Biochemist: What are we starting from, and how does it sit?

Structural biologist: The target is a YbaB/EbfC family nucleoid-associated protein from Amycolatopsis magusensis, and the binder is a nanobody. All structures and binding effects here are predictions, plausible but unmeasured.

Biochemist: Here are the sequences, each numbered sequentially rather than by an antibody scheme.

Target: MPDEHRIARTYTELGRAMRSIRISEADPSGAVRITVDAQGKLIDVVTTGLLARLPPEHVGEVVLDCVRRAQARIPGEVSALAKRIMGGDDAEHIATTLRGWFPDAPG

Starting nanobody: QVQLVESGGGLVQVGGSLRLSCVVSGSISGGYIMGWYRQAPGKRREMVADIIGDDFTGYAGSVKGRFTISRDNAKKTSYLQMNNVKPEDTGVYYCRLSYGKSYWGQGTQVTVSS

The predicted pose of the binder on its target:
């Protein structure tokens, strides 16, 4: 059926779009910038000389805050792509699913 | 019409393994999202694992590293590989498919015994 072929193309387009998603967040001081992919995997971390000015015991929390903020953006960014590809109801199901993957992300 | 049939449930010892299957019948090979949820008596149904498209997967924190979701589109089947099971994994496991709307299977019982 024609609808089945259109749906298969939609899956391919969504997969390609999701694989290209890169979301970056930095701490307010500019010491750390991180990048996550659509699954929330940490794929890049960049530090500057300003890192040396942070108390060592706080560095982990600074990185985690960046990761949480980046992950919070994933459902919205994926939903926007999905709406262009497949329509609102299925895009919202995807966004809702992704929000469940990141329960610790700030609302 | 779309129907989901779970299988592979049963009794498993703590630390053991079990593989659940969900076969989709109907005019589609699956959905945009396939997933596994579980419900213990008196508890809310909770997410266990999801797969979006072909390979974007997510897991509940309590199962990450122990469970793996996969799908085989040729067989119209979703799998949940459950390794190193714990007593808290006991419950009814439901297959989910999203295609225009959410579809659910009837569930398969998993019981983890010591």
């Amino acid at each position: 059926m024609p609808d089945e072929h259109r749906i298969a193309r939609t899956y391919t387009e969504l997969g390609r779009a999701m694989r290209s998603i890169r979301i970056s967040e930095a701490d307010p001081s500019g010491a750390v910038r991180i990048t996550v992919d659509a699954q929330g995997k940490l794929i890049d971390v960049v530090t500057t000389g300003l890192l040396a000015r942070l108390p060592p015991e706080h560095v982990g929390e600074v990185v985690l805050d960046c990761v949480r903020r980046a992950q919070a953006r994933i459902p919205g960014e994926v939903s926007a792509l999905a709406k262009r590809i497949m329509g609102g109801d299925d895009a919202e199901h995807i966004a809702t699913t992704l929000r469940g993957w990141f329960p610790d992300a700030p609302g | 019409q779309v129907q989901l049939v779970e299988s592979g449930g049963g009794l498993v010892q703590v630390g053991g393994s079990l593989r659940l299957s969900c076969v989709v019948s109907g005019s589609i090979s699956g959905g945009y999202i396939m997933g596994w949820y579980r419900q213990a008596p008196g508890k809310r149904r909770e997410m266990v694992a999801d797969i979006i498209g072909d390979d974007f997967t997510g897991y509940a924190g309590s199962v990450k590293g122990r469970f793996t979701i996969s799908r085989d589109n040729a067989k119209k089947t979703s799998y949940l590989q459950m390794n190193n099971v714990k007593p808290e994994d006991t419950g009814v496991y439901y297959c989910r498919l999203s295609y225009g709307k959410s579809y659910w299977g009837q569930g398969t019982q998993v019981t983890v015994s010591s």

Structural biologist: The nanobody lies against a mostly helical surface. In CDR1, Tyr32 rests on target Thr10, Tyr11, Met86 and Asp90, and Ile33 on target His93, Ile94 and Thr97. In CDR2, Asp50 and Ile52 meet target Trp101, while Phe56 covers target Met18, Arg19 and Gln39. CDR3 hydrogen-bonds to target Asp90 and His93. Each round mutates the reference, the best nanobody so far.

Biochemist: What about Ile28 to Gln in CDR1, with Arg96 to Ile, Tyr99 to Leu and Gly100 to Arg in CDR3?

Structural biologist: That is predicted to be harmful. Arg100 forms a salt bridge with target Asp90, but Leu99 lacks the tyrosine's contact with target Ile7, and Gly31 loses its hydrogen bond to target Tyr11. An exposed charge pair may not repay those losses.

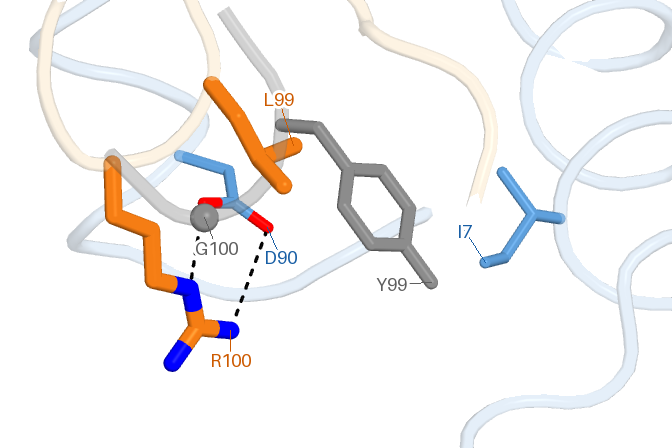
Tyr99 to Leu and Gly100 to Arg near target Ile7 and Asp90, with old side chains gray, new ones orange and target residues blue. These views use one predicted model apiece and draw its polar contacts as dashes; the discussion ignores those that don't recur across predictions.

Biochemist: Gly31 to Phe, Ile33 to Phe and Ser98 to Ala?

Structural biologist: These are predicted to be very harmful, and no reliable placement emerges. Alanine cannot make Ser98's side-chain hydrogen bond to target His93, and a ring may crowd Ile33's site.

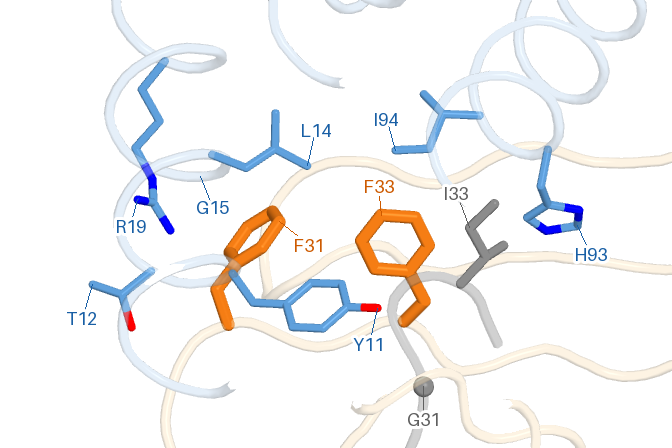
Ile33 to Phe and Gly31 to Phe, with target Tyr11, Leu14, His93 and Ile94.

Biochemist: Gly31 to Phe, Ile52 to Phe and Tyr99 to Ser?

Structural biologist: The combination is predicted to be harmful. Both rings reach hydrophobic target residues, including Leu14 and Ile94, but Tyr32 loses target Met86 and Asp90. Phe31 now touches those, so it may simply displace its neighbor.

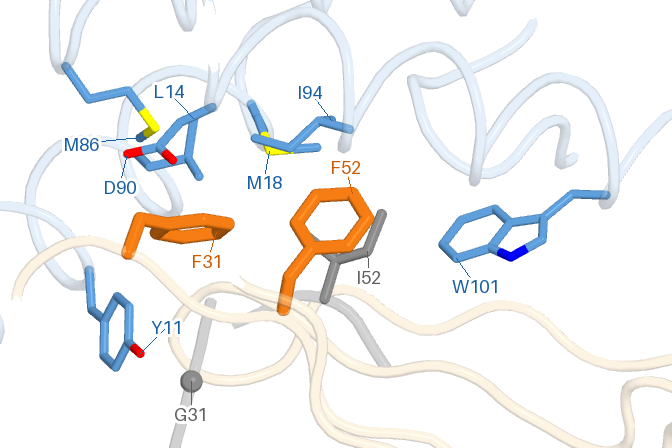
Ile52 to Phe and Gly31 to Phe, with target Leu14, Met86, Ile94 and Trp101.

Biochemist: Asp50 to Asn, Ser98 to Tyr, Gly100 to Trp and Ser102 to Gln?

Structural biologist: Together they are predicted to be severely harmful, leaving the binding mode uncertain. Large rings replace small residues that bonded to target His93 and Asp90, so crowding is plausible.

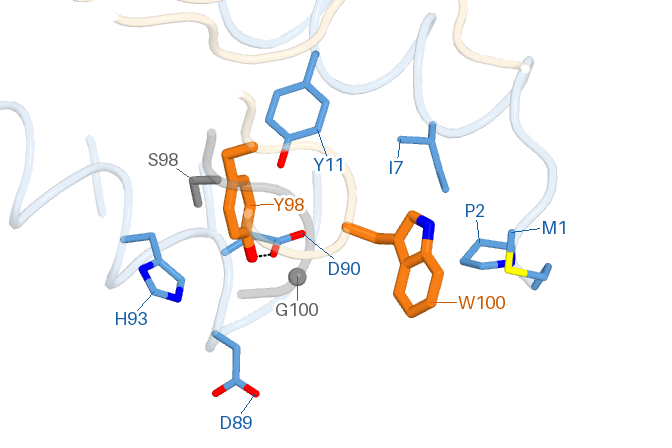
Ser98 to Tyr and Gly100 to Trp near target Tyr11, Asp90 and His93.

Biochemist: Tyr32 to Lys and, in CDR2, Asp55 to Leu?

Structural biologist: This pair is predicted to be very harmful, with no trustworthy complex. Lysine brings charge against target Tyr11 and Met86, while leucine removes an acid near target Arg19. Either could matter.

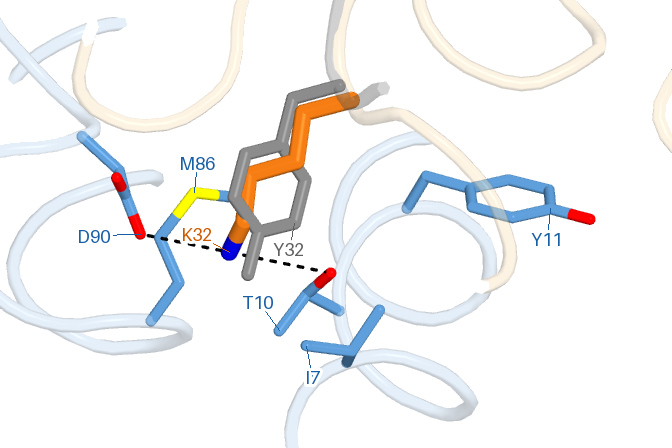
Tyr32 to Lys near target Tyr11, Met86 and Asp90.

Biochemist: Ile33 to Ala, Arg96 to Lys, Tyr99 to Glu and Lys101 to Leu?

Structural biologist: They are predicted to be strongly harmful, and the docking is unresolved. Alanine probably leaves a gap where Ile33 meets target Ile94 and Thr97, though its share is unclear.

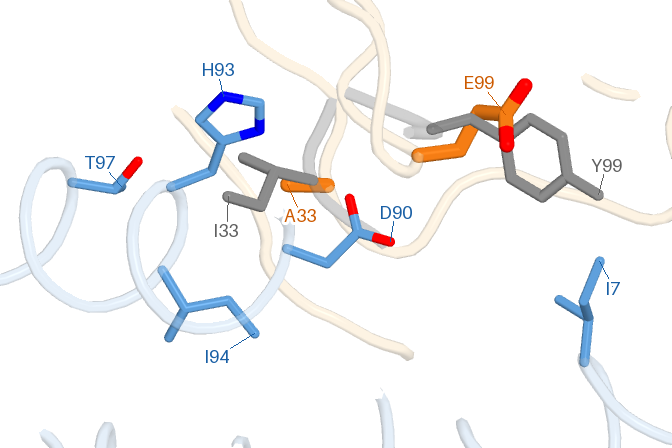
Tyr99 to Glu and Ile33 to Ala, overlaid on the earlier pose, with target Ile7, Asp90, Ile94 and Thr97.

Biochemist: Gly31 to Asp, Ser98 to Tyr and Tyr99 to Phe?

Structural biologist: That set is predicted to be very harmful. Asp31 gains hydrogen bonds to target Tyr11 and Thr12, but the nanobody shifts and Tyr32 leaves target Tyr11 and Met86. The new polar contacts apparently fail to replace that packing.

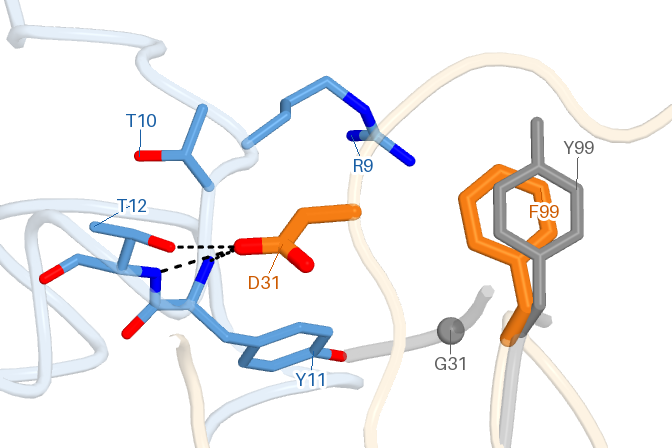
Gly31 to Asp and Tyr99 to Phe, with the old binder overlaid on the new pose, near target Thr10, Tyr11 and Thr12.

Biochemist: Phe56 to Leu and Ser102 to Thr?

Structural biologist: These are predicted to be markedly harmful. Leu56 keeps target Met18 and Gln39 but loses Arg19, and CDR1 loosens too. Thr102 only grazes target His93, as serine did, which makes position 56 the likelier cause.

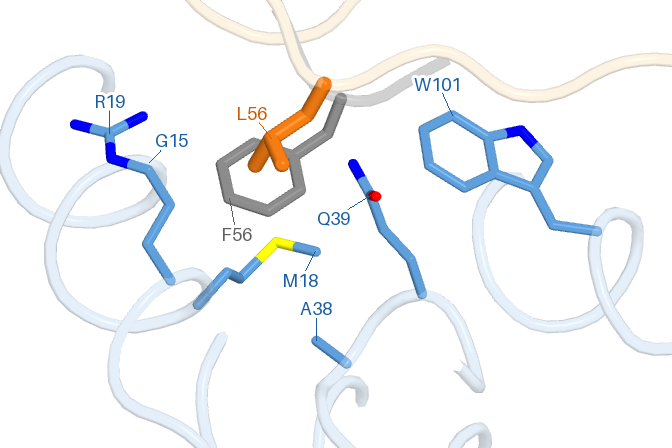
Phe56 to Leu near target Met18, Arg19 and Gln39.

Biochemist: Phe56 to Ile and Gly58 to Gln, both in CDR2?

Structural biologist: The change is predicted to be very harmful. Gln58 bonds to the backbone of target Gln39, but Ile56 lacks the contact with target Arg19, and Ile52 leaves target Thr97 and Leu98. The loop seems to sit less well with this pair.

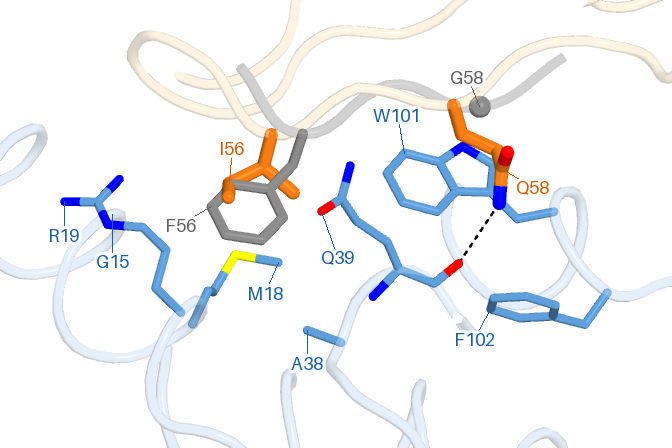
Phe56 to Ile and Gly58 to Gln near target Met18, Arg19, Gln39 and Trp101.

Biochemist: Asp50 to Phe and Tyr99 to Leu?

Structural biologist: This is predicted to be highly harmful. Leu99 still reaches target Ile7, but phenylalanine cannot keep Asp50's hydrogen bond to target Trp101, and the binder moves. That bond may help hold it in register.

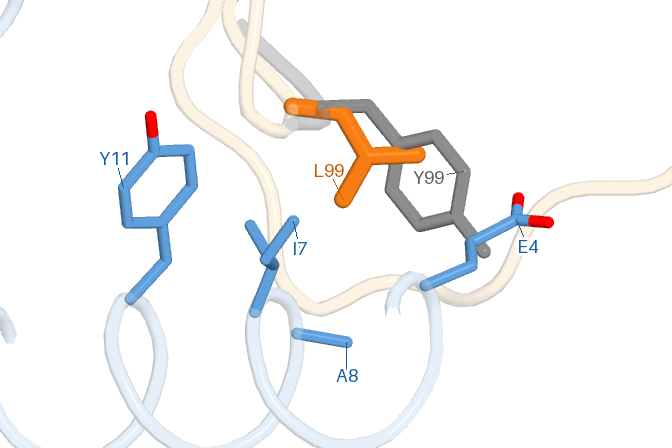
Tyr99 to Leu, with the old binder overlaid on the new pose, near target Ile7, Ala8 and Tyr11.

Biochemist: Gly58 to Asn, Tyr99 to Leu and Gly100 to Ser?

Structural biologist: The trio is predicted to be very harmful. The old residues lay by target Trp101, Ile7 and Asp90, respectively, but without a dependable new structure the cause stays open.

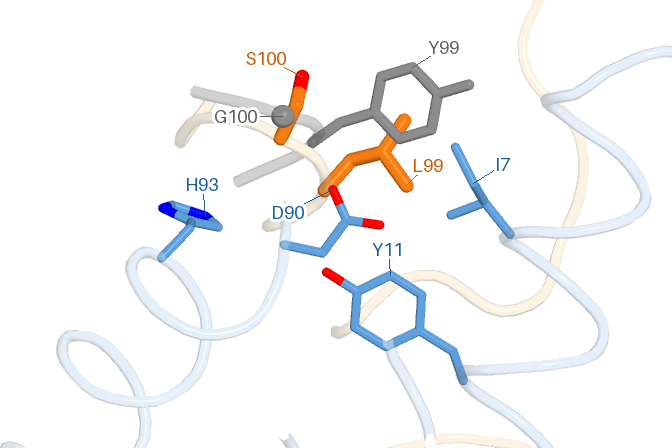
Tyr99 to Leu and Gly100 to Ser near target Ile7, Asp90 and His93.

Biochemist: Ser27 to Arg, Tyr32 to Leu, Ile52 to Thr and Gly58 to Glu?

Structural biologist: Those are predicted to be severely harmful, and no convincing fit appears. Thr52 and Glu58 bring polarity toward target Trp101, which may suit its hydrophobic surroundings poorly.

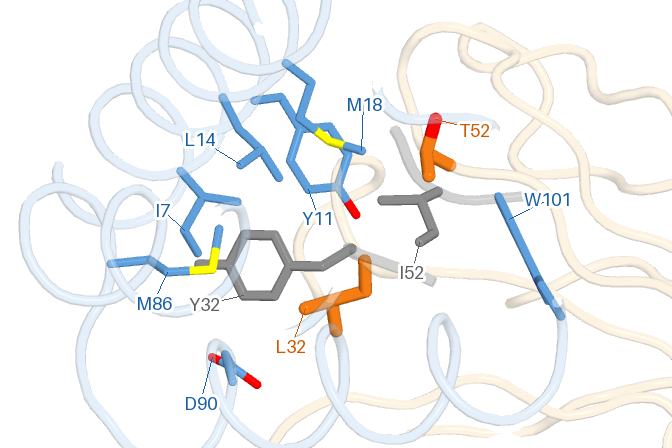
Tyr32 to Leu and Ile52 to Thr, overlaid on the earlier pose, with target Tyr11, Met86 and Trp101.

Biochemist: Ser29 to Phe in CDR1 and Ser102 to Asp in CDR3?

Structural biologist: The pair is predicted to be helpful and becomes the reference. Their own contacts don't explain it: Phe29 has no stable partner, and Asp102 only brushes target His93. Elsewhere, Phe56 and framework Met47 gain target Trp101, and Thr57 bonds to target Gln39, while CDR1 loosens from target Tyr11.

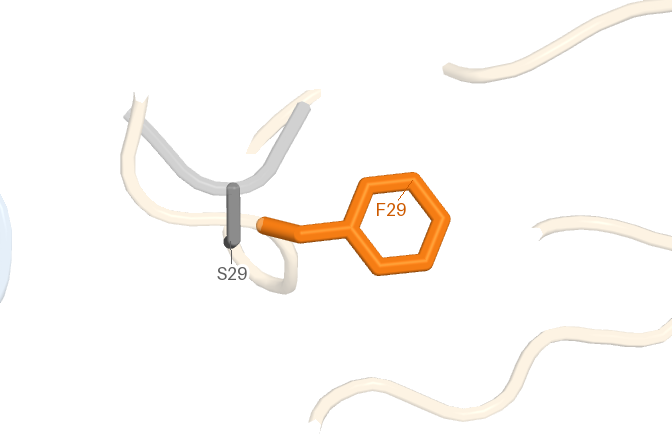
Ser29 to Phe, with no target residue close enough to be drawn.

Biochemist: Tyr32 to Phe, Asp50 to Glu and Tyr99 to Phe?

Structural biologist: Against the new reference, they are predicted to be harmful. Phe32 gains hydrophobic partners, including target Leu14 and Ile94, and Glu50 keeps the bond to target Trp101. However, Met47 leaves that tryptophan and Arg96 loses its bond to target Thr97, perhaps outweighing the gains.

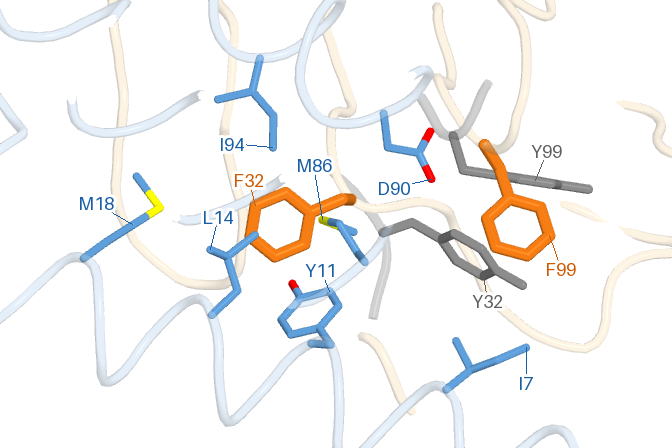
Tyr32 to Phe and Tyr99 to Phe near target Ile7, Tyr11, Leu14 and Ile94.

Biochemist: Asp50 to Asn, Phe56 to Pro and Thr57 to Arg?

Structural biologist: All together are predicted to be very harmful, with no credible arrangement. Proline removes a ring spanning target Met18 to Trp101 and may distort the backbone through which Thr57 bonds to target Gln39.

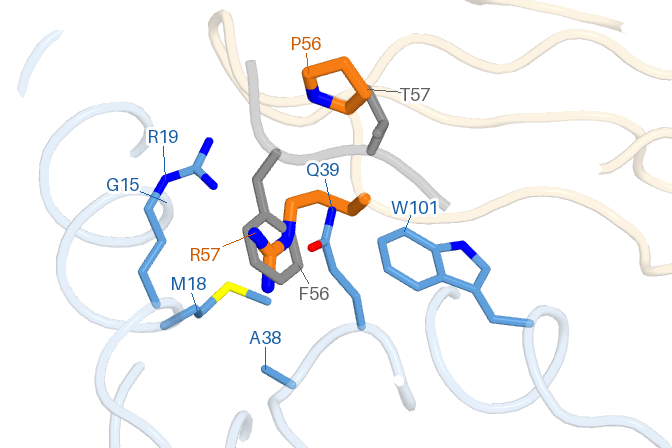
Phe56 to Pro and Thr57 to Arg, overlaid on the earlier pose, with target Met18, Gln39 and Trp101.

Biochemist: Asp55 to Gln and Phe56 to Tyr?

Structural biologist: That is predicted to be strongly harmful. Neutral Gln55 gives up a salt bridge with target Arg19. Tyr56 bonds to that arginine's backbone but loses target Ala38 and Trp101, apparently a poor exchange even though CDR1 regains target Tyr11.

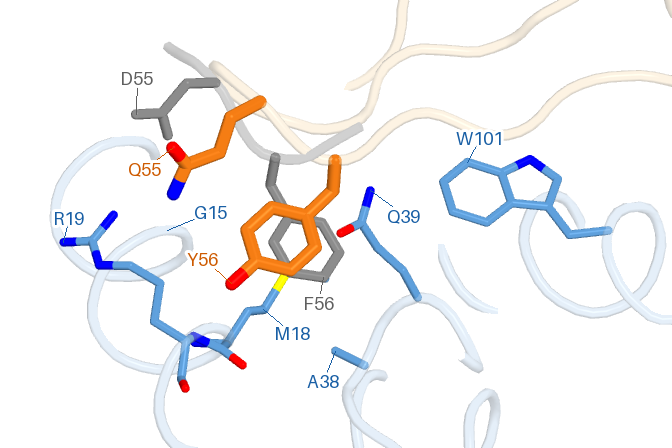
Phe56 to Tyr and Asp55 to Gln near target Arg19, Ala38, Gln39 and Trp101.

Biochemist: Ile52 to Val, Gly58 to Phe, Tyr99 to Ser and Gly100 to Ser?

Structural biologist: These are predicted to be helpful, so all carry forward. Where glycine scarcely reached target Trp101, Phe58 lies against target Gln39, Trp101 and Phe102, plausibly burying aromatic surface. Val52 adds target Leu14, Gly15 and Met18, and Ser100 makes a backbone bond to target Asp90. Both serines appeared in losing combinations, so their own value is uncertain.

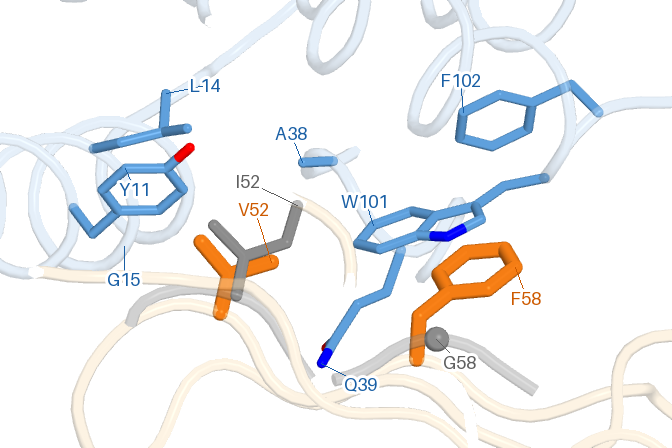
Ile52 to Val and Gly58 to Phe near target Leu14, Gln39, Trp101 and Phe102.

Biochemist: Gly30 to Leu in CDR1, Asp54 to His in CDR2 and Asp102 to Ser?

Structural biologist: The set is predicted to be helpful and updates the reference. Asp54 only skimmed target Thr12, whereas His54 rests on target Tyr11. The binder shifts, returning Gly31 and Tyr32 to that tyrosine. Leu30 has no steady partner and position 102 loses its bonds to target His93, so the gain may lie around target Tyr11.

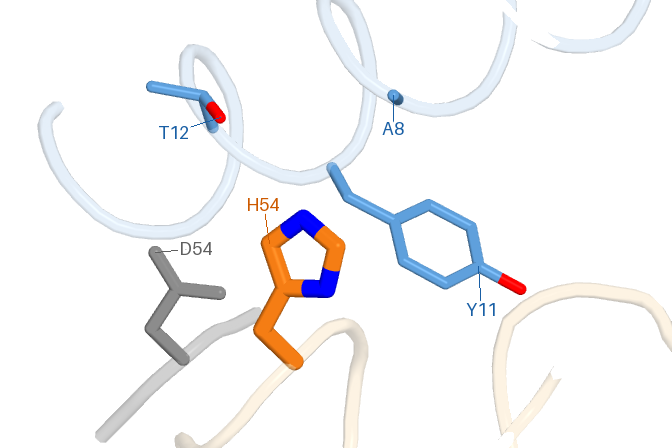
Asp54 to His near target Ala8, Tyr11 and Thr12.

Biochemist: Tyr32 to Leu and Phe56 to Ile?

Structural biologist: Here they are predicted to be helpful, and both stay. Leu32 keeps target Tyr11, Met86, Asp90 and Ile94, and adds a backbone bond to that tyrosine as Gly31 loses its own. Ile56 covers target Gly15, Met18, Arg19 and Gln39, while His54 gains a bond to target Ala8's backbone. Both mutations featured in earlier losses, so these compact hydrophobic residues probably depend on their neighbors.

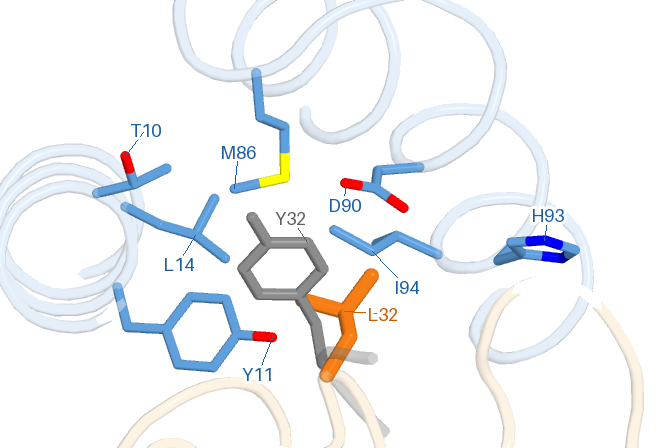
Tyr32 to Leu near target Tyr11, Met86, Asp90 and Ile94.

Biochemist: Which design is best overall?

Structural biologist: That one. It is predicted to be far better than the start, with a confidently modelled interface.

Final nanobody: QVQLVESGGGLVQVGGSLRLSCVVSGSIFLGLIMGWYRQAPGKRREMVADIVGHDITFYAGSVKGRFTISRDNAKKTSYLQMNNVKPEDTGVYYCRLSSSKSYWGQGTQVTVSS

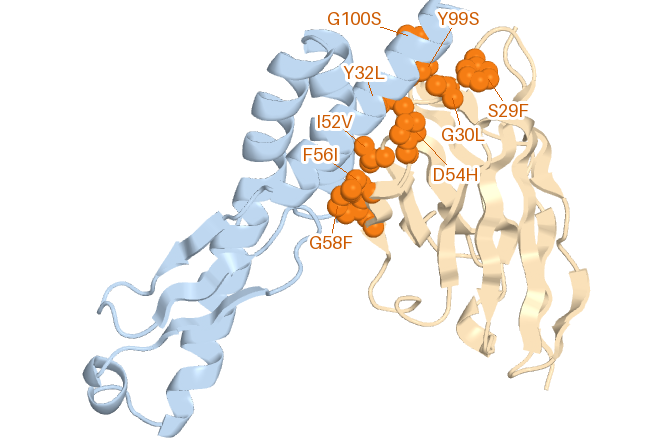
The whole final complex, with the target pale blue, the binder pale orange and side chains that differ from the start as orange spheres.

Biochemist: So what does this target want?

Structural biologist: The predictions favor hydrophobic coverage with polar anchors. In CDR1, Leu32 covers target Tyr11 and Met86, and Ile33 covers target Ile94 and Thr97. In CDR2, they favor compact Val52, a hydrophobic residue at 56 over target Met18, and aromatic Phe58 against target Trp101 and Phe102, with framework Met47 nearby. The anchors are Asp50 to target Trp101, His54 to target Ala8 and Thr12, Asp55 to target Arg19, and the backbones of Thr57 and Ser99 to target Gln39 and His93.

Combinations that remove the acid at binder position 50 or 55, replace Ile33, put rings at 31 or 98, or put polar side chains at 58 all fare worse in the predictions. Since no mutation appears alone, these are patterns to be cautious of rather than individual verdicts.